Engineer: How does a binder hold a surface where acidic side chains and arginines surround a small hydrophobic patch? Charged groups give up water reluctantly unless they find a partner. That is the problem at this site on a bacterial CRM domain-containing protein.

The target sequence: MTGQQEQAKLMGSDRRYLRSVAHHLQPVVHIGKTGVTANVLAEIDRALEQHELIKIRILDFKAEKKTLSQTIAADTGSEMVGIVGHISMFYRQHPDPERRHIDIPSRTR

The starting minibinder, 70 residues long: SRERTRRRVEEAREFYGRRLRAVEESYAAIAESEEFKRAGGDLAALNEHLQAVLAIIRKGMPESLRYILQ

In silico complex, binder last:
């Protein structure tokens, strides 16, 4: 039975809070016609490590944007917070509690 | 303190362990999917993507954890 590890899950209110925090952020990664290459994934991973909450601009892949964002979330171990226009938002809490800087209301520490 | 350090190590082990397992399971599921098979079933390309993702995760680990989790 592998589901016994305590993992803080994002609640609907948590996602709403994260979207509000992200409102003023600028995209830190842009995804063009070549898609999500290994270099792009590494860039996303570094951005999540540094910021925890990021915006990614997806310029192509109109019909596939949600699926692509879901793949990015799976590959980076992040959670998709929302999609607005060409922007997808991702959150990944830092594993070191001392490096965290975003307080999740349902997980206040 | 030693208590704080132990907690940090445990959280890092769980964080990286969960990421590694989730990625491997995700790619295994893709390899078995009818969608992948209809698209040509290029297992070599799929494995190349998997290895790239695993490499990224491993690069982000503390050195000591890299040995333990592999």

Analyst: Every structure and outcome here is a computational prediction, and none comes from an assay. In the binder's first helix, Arg4, Arg8, Glu11 and Arg19 form salt bridges with target Glu98, Asp96, Arg100 and Asp45, respectively, while Phe15 and Tyr27 bring aromatic rings to the interface. Its third helix contributes the nonpolar Val53 and Ile56. Each candidate is compared with the parent sequence, meaning the best design so far.

Engineer: What happens with glutamate in place of Arg18? That arginine, in the binder's first helix, has no lasting contact with the target.

Analyst: The substitution is predicted to destabilize the complex severely, and no reliable binding pose emerges. Direct contacts don't explain this. Reversing the charge may disturb the binder's own helices or its approach to an acidic surface.

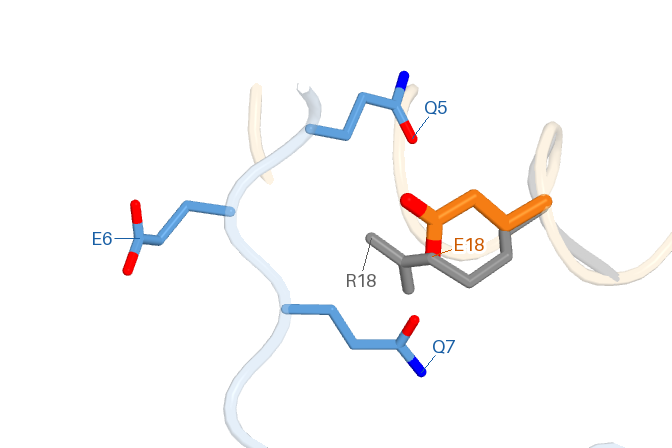
Glutamate (orange) in place of binder Arg18 (gray), overlaid on the parent's pose, with target Gln5, Glu6 and Gln7 in blue. Here and below, any dashes link polar atoms that lie close in one sampled model; the text counts only contacts that most of the models share.

Engineer: Binder Val53 rests against target Asp75. What about glutamate in place of Val53?

Analyst: That candidate is a much poorer predicted binder, with no dependable placement on the target. It probably forces a larger, negatively charged side chain against the carboxylate of Asp75.

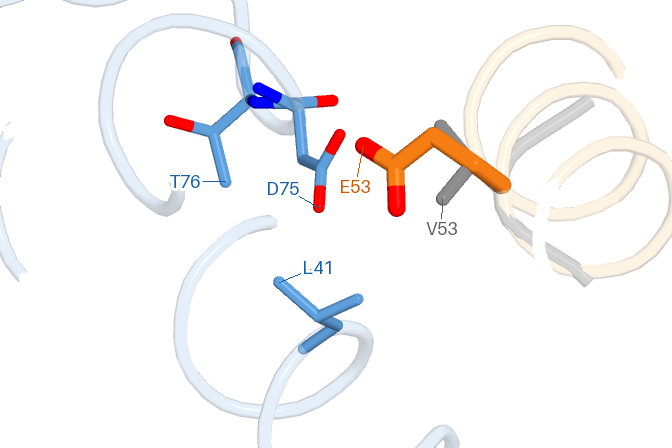
Glutamate in place of binder Val53, overlaid on the parent's pose, with target Leu41, Asp75 and Thr76.

Engineer: A turn further along, binder Ile56 lies against target Leu41, Ala42 and Asp45. How does tyrosine in place of Ile56 fare?

Analyst: The modelled interface deteriorates sharply, and the pose becomes uncertain. This patch of target helix seems to suit a compact aliphatic group and may lack room for a long ring with a polar tip.

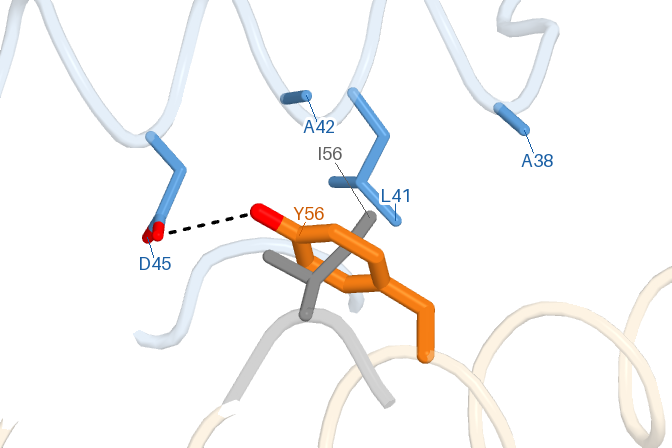
Tyrosine in place of binder Ile56, with target Ala38, Leu41, Ala42 and Asp45.

Engineer: And arginine in place of His49? The histidine, also in the binder's third helix, makes no consistent target contact.

Analyst: The modelled interface improves, and this becomes the parent sequence. Arg49 forms a salt bridge with target Asp75 and a hydrogen bond to the backbone of target Val36. Its length probably lets it reach partners that histidine cannot.

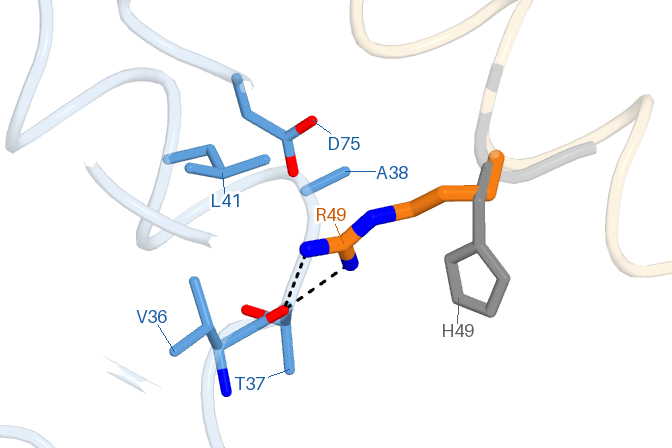
Arginine in place of binder His49, with target Val36, Thr37, Ala38, Leu41 and Asp75.

Engineer: Binder Tyr27 leans on target Asp75 and hydrogen-bonds to it. What does phenylalanine in place of Tyr27 do?

Analyst: The predicted effect is strongly negative, leaving no trustworthy pose. Only the hydroxyl is removed, which suggests that its hydrogen bond matters. A bare ring would cover the carboxylate without compensating for the displaced water.

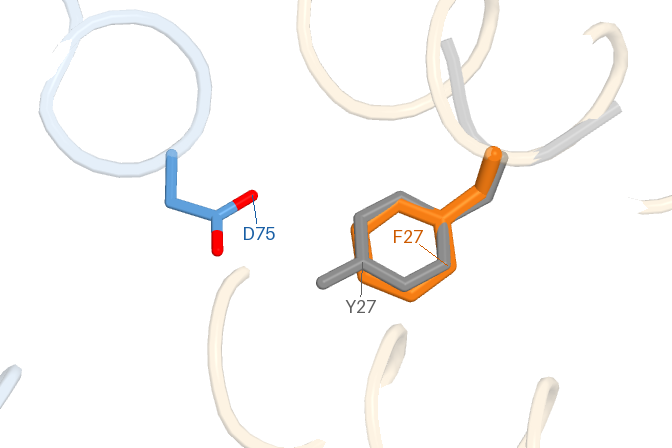
Phenylalanine in place of binder Tyr27, overlaid on the parent's pose, with target Asp75.

Engineer: What about asparagine in place of Ser64, a residue in the binder's third helix with no regular target partner?

Analyst: The predicted effect is neutral, so the parent keeps serine. Asparagine finds no partner either, and exchanging small polar residues outside the interface probably matters little.

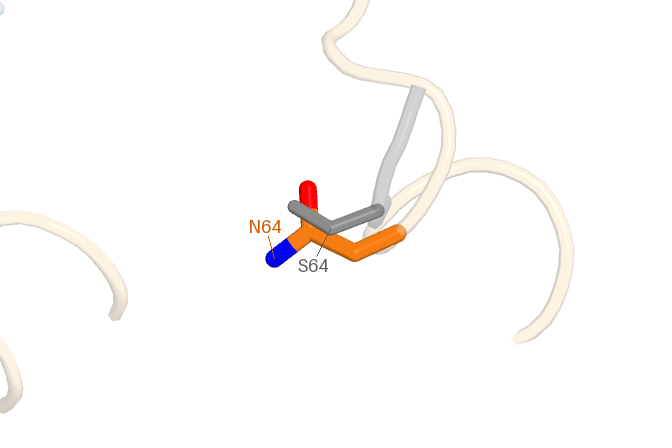
Asparagine in place of binder Ser64, with no target residue near enough to draw.

Engineer: Binder Arg49 links the target's Val36 backbone and Asp75. What follows from methionine in place of Arg49?

Analyst: It is a comparable predicted binder, and arginine stays. Methionine gives up the polar bonds but settles against target Thr37 and Ala38. That packing apparently compensates, so a positive charge seems optional here.

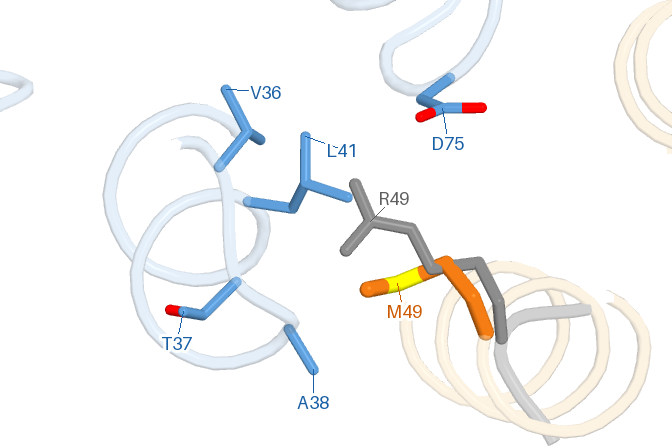
Methionine in place of binder Arg49, with target Val36, Thr37, Ala38 and Asp75.

Engineer: Binder Arg19 pairs with target Asp45 and hydrogen-bonds to the backbone of target Thr76, but sits near the target's positive Arg92. How about asparagine in place of Arg19?

Analyst: It is predicted to destabilize the complex greatly, and the binder cannot be placed with confidence. Losing those bonds likely outweighs any relief from charge repulsion.

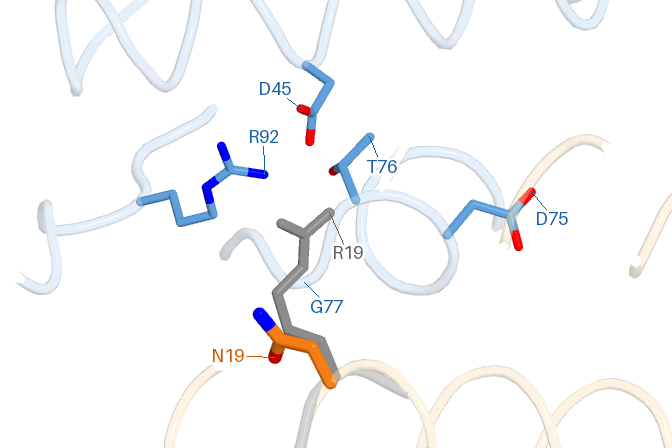
Asparagine in place of binder Arg19, overlaid on the parent's pose, with target Asp45, Thr76 and Arg92.

Engineer: And glutamine in place of Arg19, offering a longer amide to the same target residues?

Analyst: This is also a far poorer predicted binder, again without a credible pose. Together, the amides suggest that the position needs arginine's charge, its reach, or both.

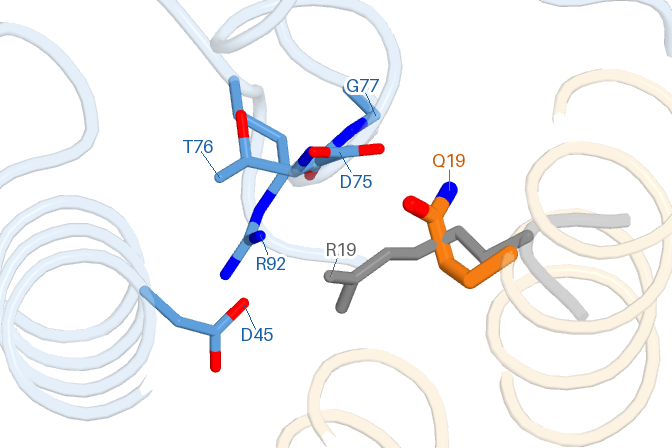
Glutamine in place of binder Arg19, overlaid on the parent's pose, with target Asp45, Thr76 and Arg92.

Engineer: Val23, in the binder's first helix, sits against target Asp75. What does leucine in place of Val23 give?

Analyst: The modelled interface deteriorates badly. Leucine only grazes Asp75, and the binder shifts. Binder Arg19 gains a hydrogen bond to the target's Ala74 backbone, and binder Ala52 and Ile56 meet target Ala38 and Thr76. However, binder Arg8 loses its bridge to target Asp96, and binder Phe15 leaves target Arg92 and Pro95. The larger side chain plausibly pushes the helix out of position.

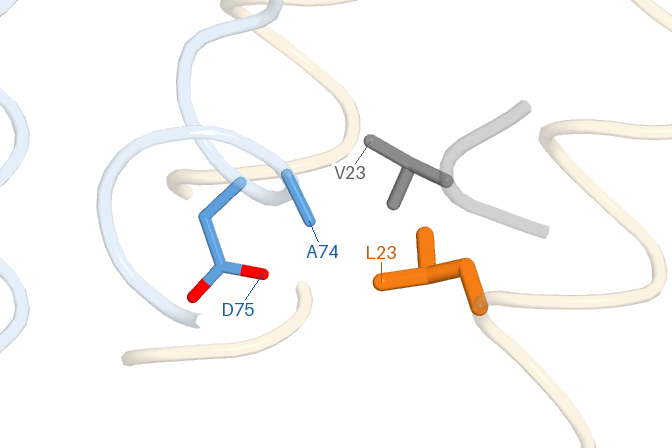
Leucine in place of binder Val23, with target Ala74 and Asp75.

Engineer: What about glutamate in place of Ile56, where the binder covers target Leu41, Ala42 and Asp45?

Analyst: The predicted effect is heavily negative, with no well-defined pose. A carboxylate probably suits neither the nonpolar patch nor the acid beside it. As with tyrosine, isoleucine's compact hydrophobic fit appears to be lost.

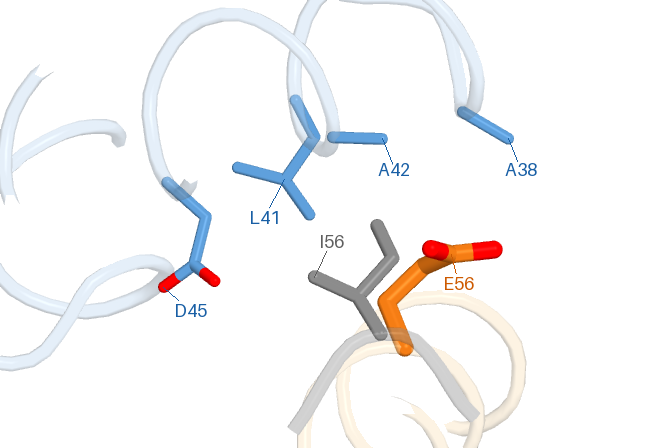
Glutamate in place of binder Ile56, with target Ala38, Leu41, Ala42 and Asp45.

Engineer: And glycine in place of Tyr27, whose side chain touches and hydrogen-bonds to target Asp75?

Analyst: That makes a much poorer predicted binder. Glycine holds no target contact, and the pose moves. Binder Ala52 and Ile56 pick up target Ala38 and Thr76, and binder Lys59 pairs with target Asp45, but binder Arg8 loses its Asp96 bridge and binder Phe15 its packing. Like phenylalanine, glycine lacks the hydroxyl that seems to anchor this region, and it may also loosen the helix.

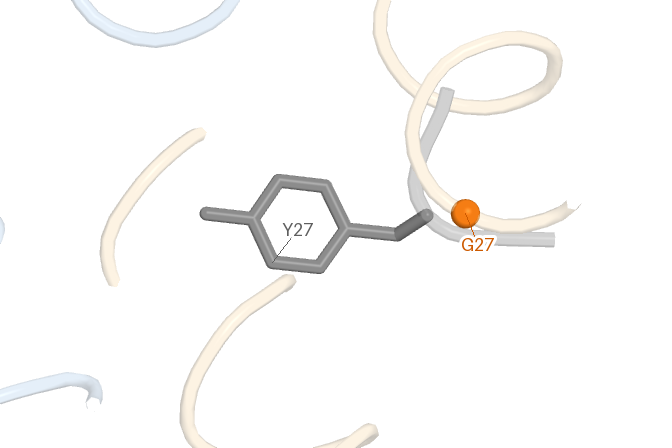
Glycine in place of binder Tyr27, with the parent overlaid on the candidate's pose and no target residue near enough to draw.

Engineer: Arg38, in the binder's second helix, has no persistent target contact. What does alanine in place of Arg38 do?

Analyst: The modelled interface is essentially unchanged, and the substitution is not kept. Alanine doesn't engage the target either, so this side chain appears to contribute little.

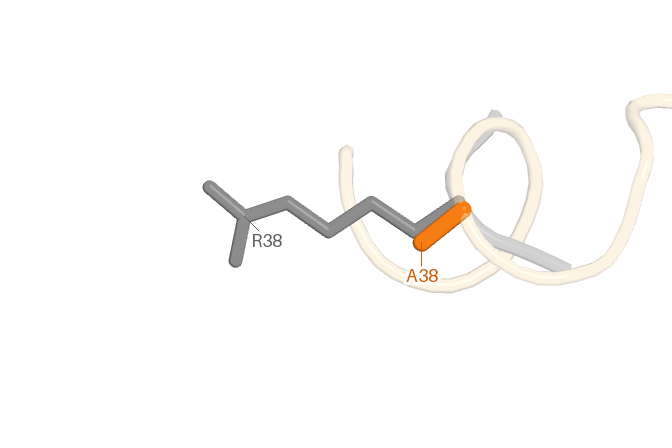
Alanine in place of binder Arg38, with no target residue near enough to draw.

Engineer: What about leucine in place of Arg49, the binder's link to target Val36 and Asp75?

Analyst: It is predicted to destabilize the complex substantially. Leucine touches target Ala38 but has neither arginine's polar bonds nor methionine's contact with target Thr37. Since methionine is tolerated, the likely problem is leucine's shorter, branched shape.

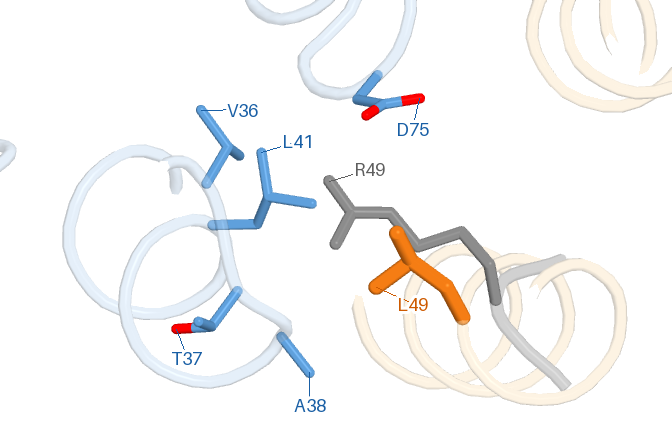
Leucine in place of binder Arg49, with target Val36, Thr37, Ala38 and Asp75.

Engineer: Binder Arg8 forms a salt bridge with target Asp96. How does asparagine in place of Arg8 fare?

Analyst: The predicted effect is large and negative. Asparagine keeps no hold on the target, and the binder adopts a different pose. The long, charged arginine probably helps fix this end of the first helix.

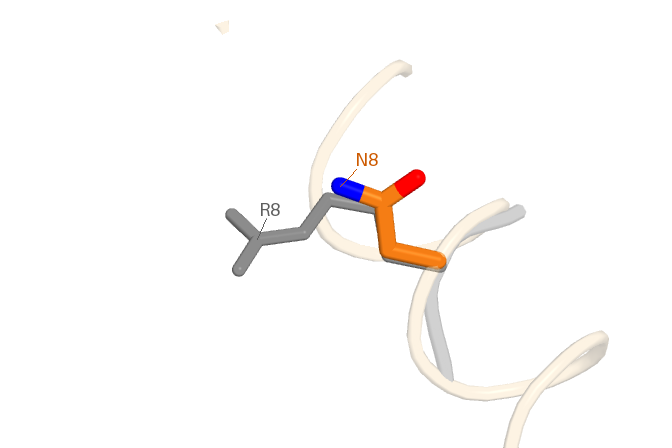
Asparagine in place of binder Arg8, with the parent overlaid on the candidate's pose and no target residue near enough to draw.

Engineer: Binder Phe15 lies across Arg92 and Pro95 in a target loop. What happens with asparagine in place of Phe15?

Analyst: The modelled interface deteriorates greatly. Asparagine makes no lasting contact, and the binder slides. Its Ala52 meets target Ala38 and its Lys59 pairs with target Asp45, but its Arg8 loses the bridge to target Asp96, and its Arg19 the bonds to target Asp45 and Thr76. The broad ring likely supports the alignment those arginines need.

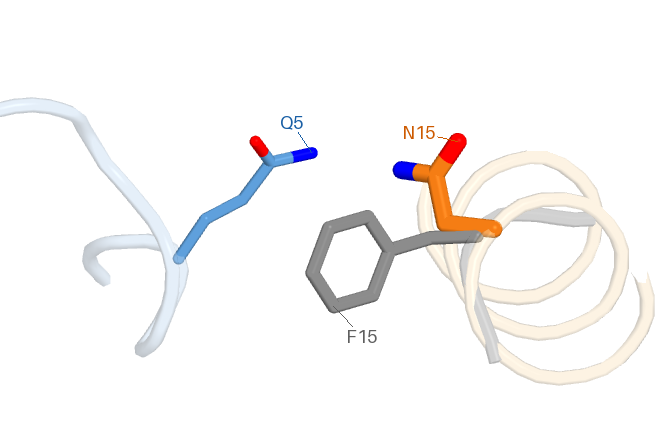
Asparagine in place of binder Phe15, with the parent overlaid on the candidate's pose and target Gln5 drawn.

Engineer: And arginine in place of Pro62? The proline sits in the binder's third helix without a stable target contact.

Analyst: It is predicted to stabilize the complex greatly, and it is carried forward. Arg62 has no steady partner on the target either, but binder Tyr16 now rests on target Pro95, and binder Tyr67 on target Arg99. The benefit looks indirect. Proline lacks the backbone hydrogen that helices use for bonding, so replacing it may let the helix settle differently, though the added charge could also contribute.

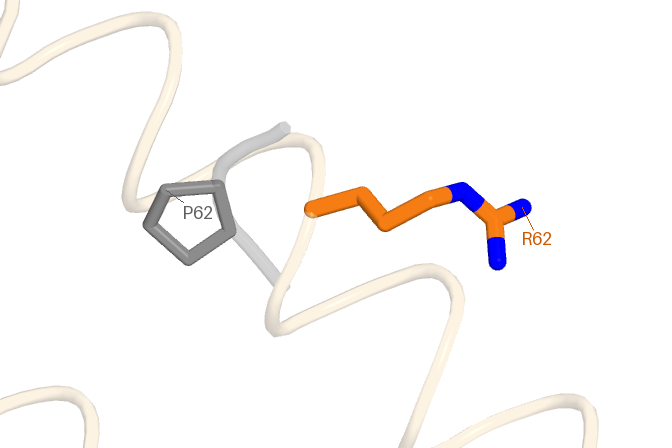
Arginine in place of binder Pro62, with no target residue near enough to draw.

Engineer: Which design comes out best overall?

Analyst: The one with arginine in place of His49 and arginine in place of Pro62. It is a far better predicted binder than the starting design, and its interface is modelled with confidence.

Its sequence: SRERTRRRVEEAREFYGRRLRAVEESYAAIAESEEFKRAGGDLAALNERLQAVLAIIRKGMRESLRYILQ

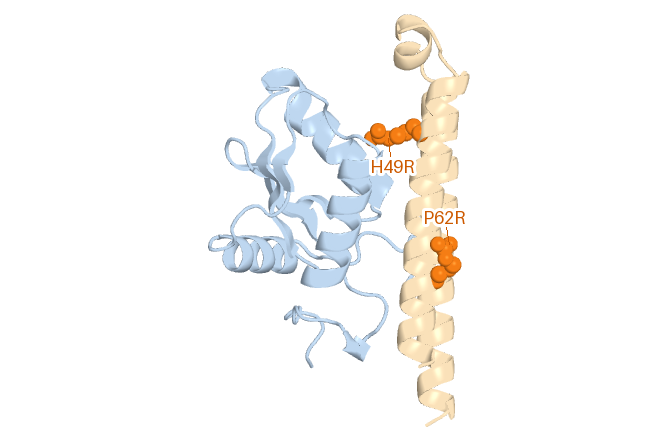
The whole final complex, with the target pale blue, the binder pale orange, and the substituted binder side chains Arg49 and Arg62 as orange spheres.

Engineer: So what does this target want from a binder?

Analyst: The predictions favor long, positive side chains facing the target's acids, especially binder Arg8 at target Asp96 and Glu98, and binder Arg19 at target Asp45. They favor an aromatic ring at binder position 15, against target Arg92 and Pro95, and a tyrosine at 27 to hydrogen-bond with target Asp75. Compact hydrophobic residues suit the close contacts: valines at binder positions 23 and 53, and isoleucine at 56 over target Leu41 and Ala42. Binder position 49 appears to need a long, flexible side chain, such as arginine or methionine, and at 62 arginine is preferred to proline.

They disfavor acids at binder positions 53 and 56, extra bulk at 23 and 56, leucine at 49, neutral amides at 8, 15 and 19, and loss of the hydroxyl at 27. Positions without target contacts also need care: the substitutions at binder positions 38 and 64 are neutral in the models, but glutamate at 18 is strongly disfavored.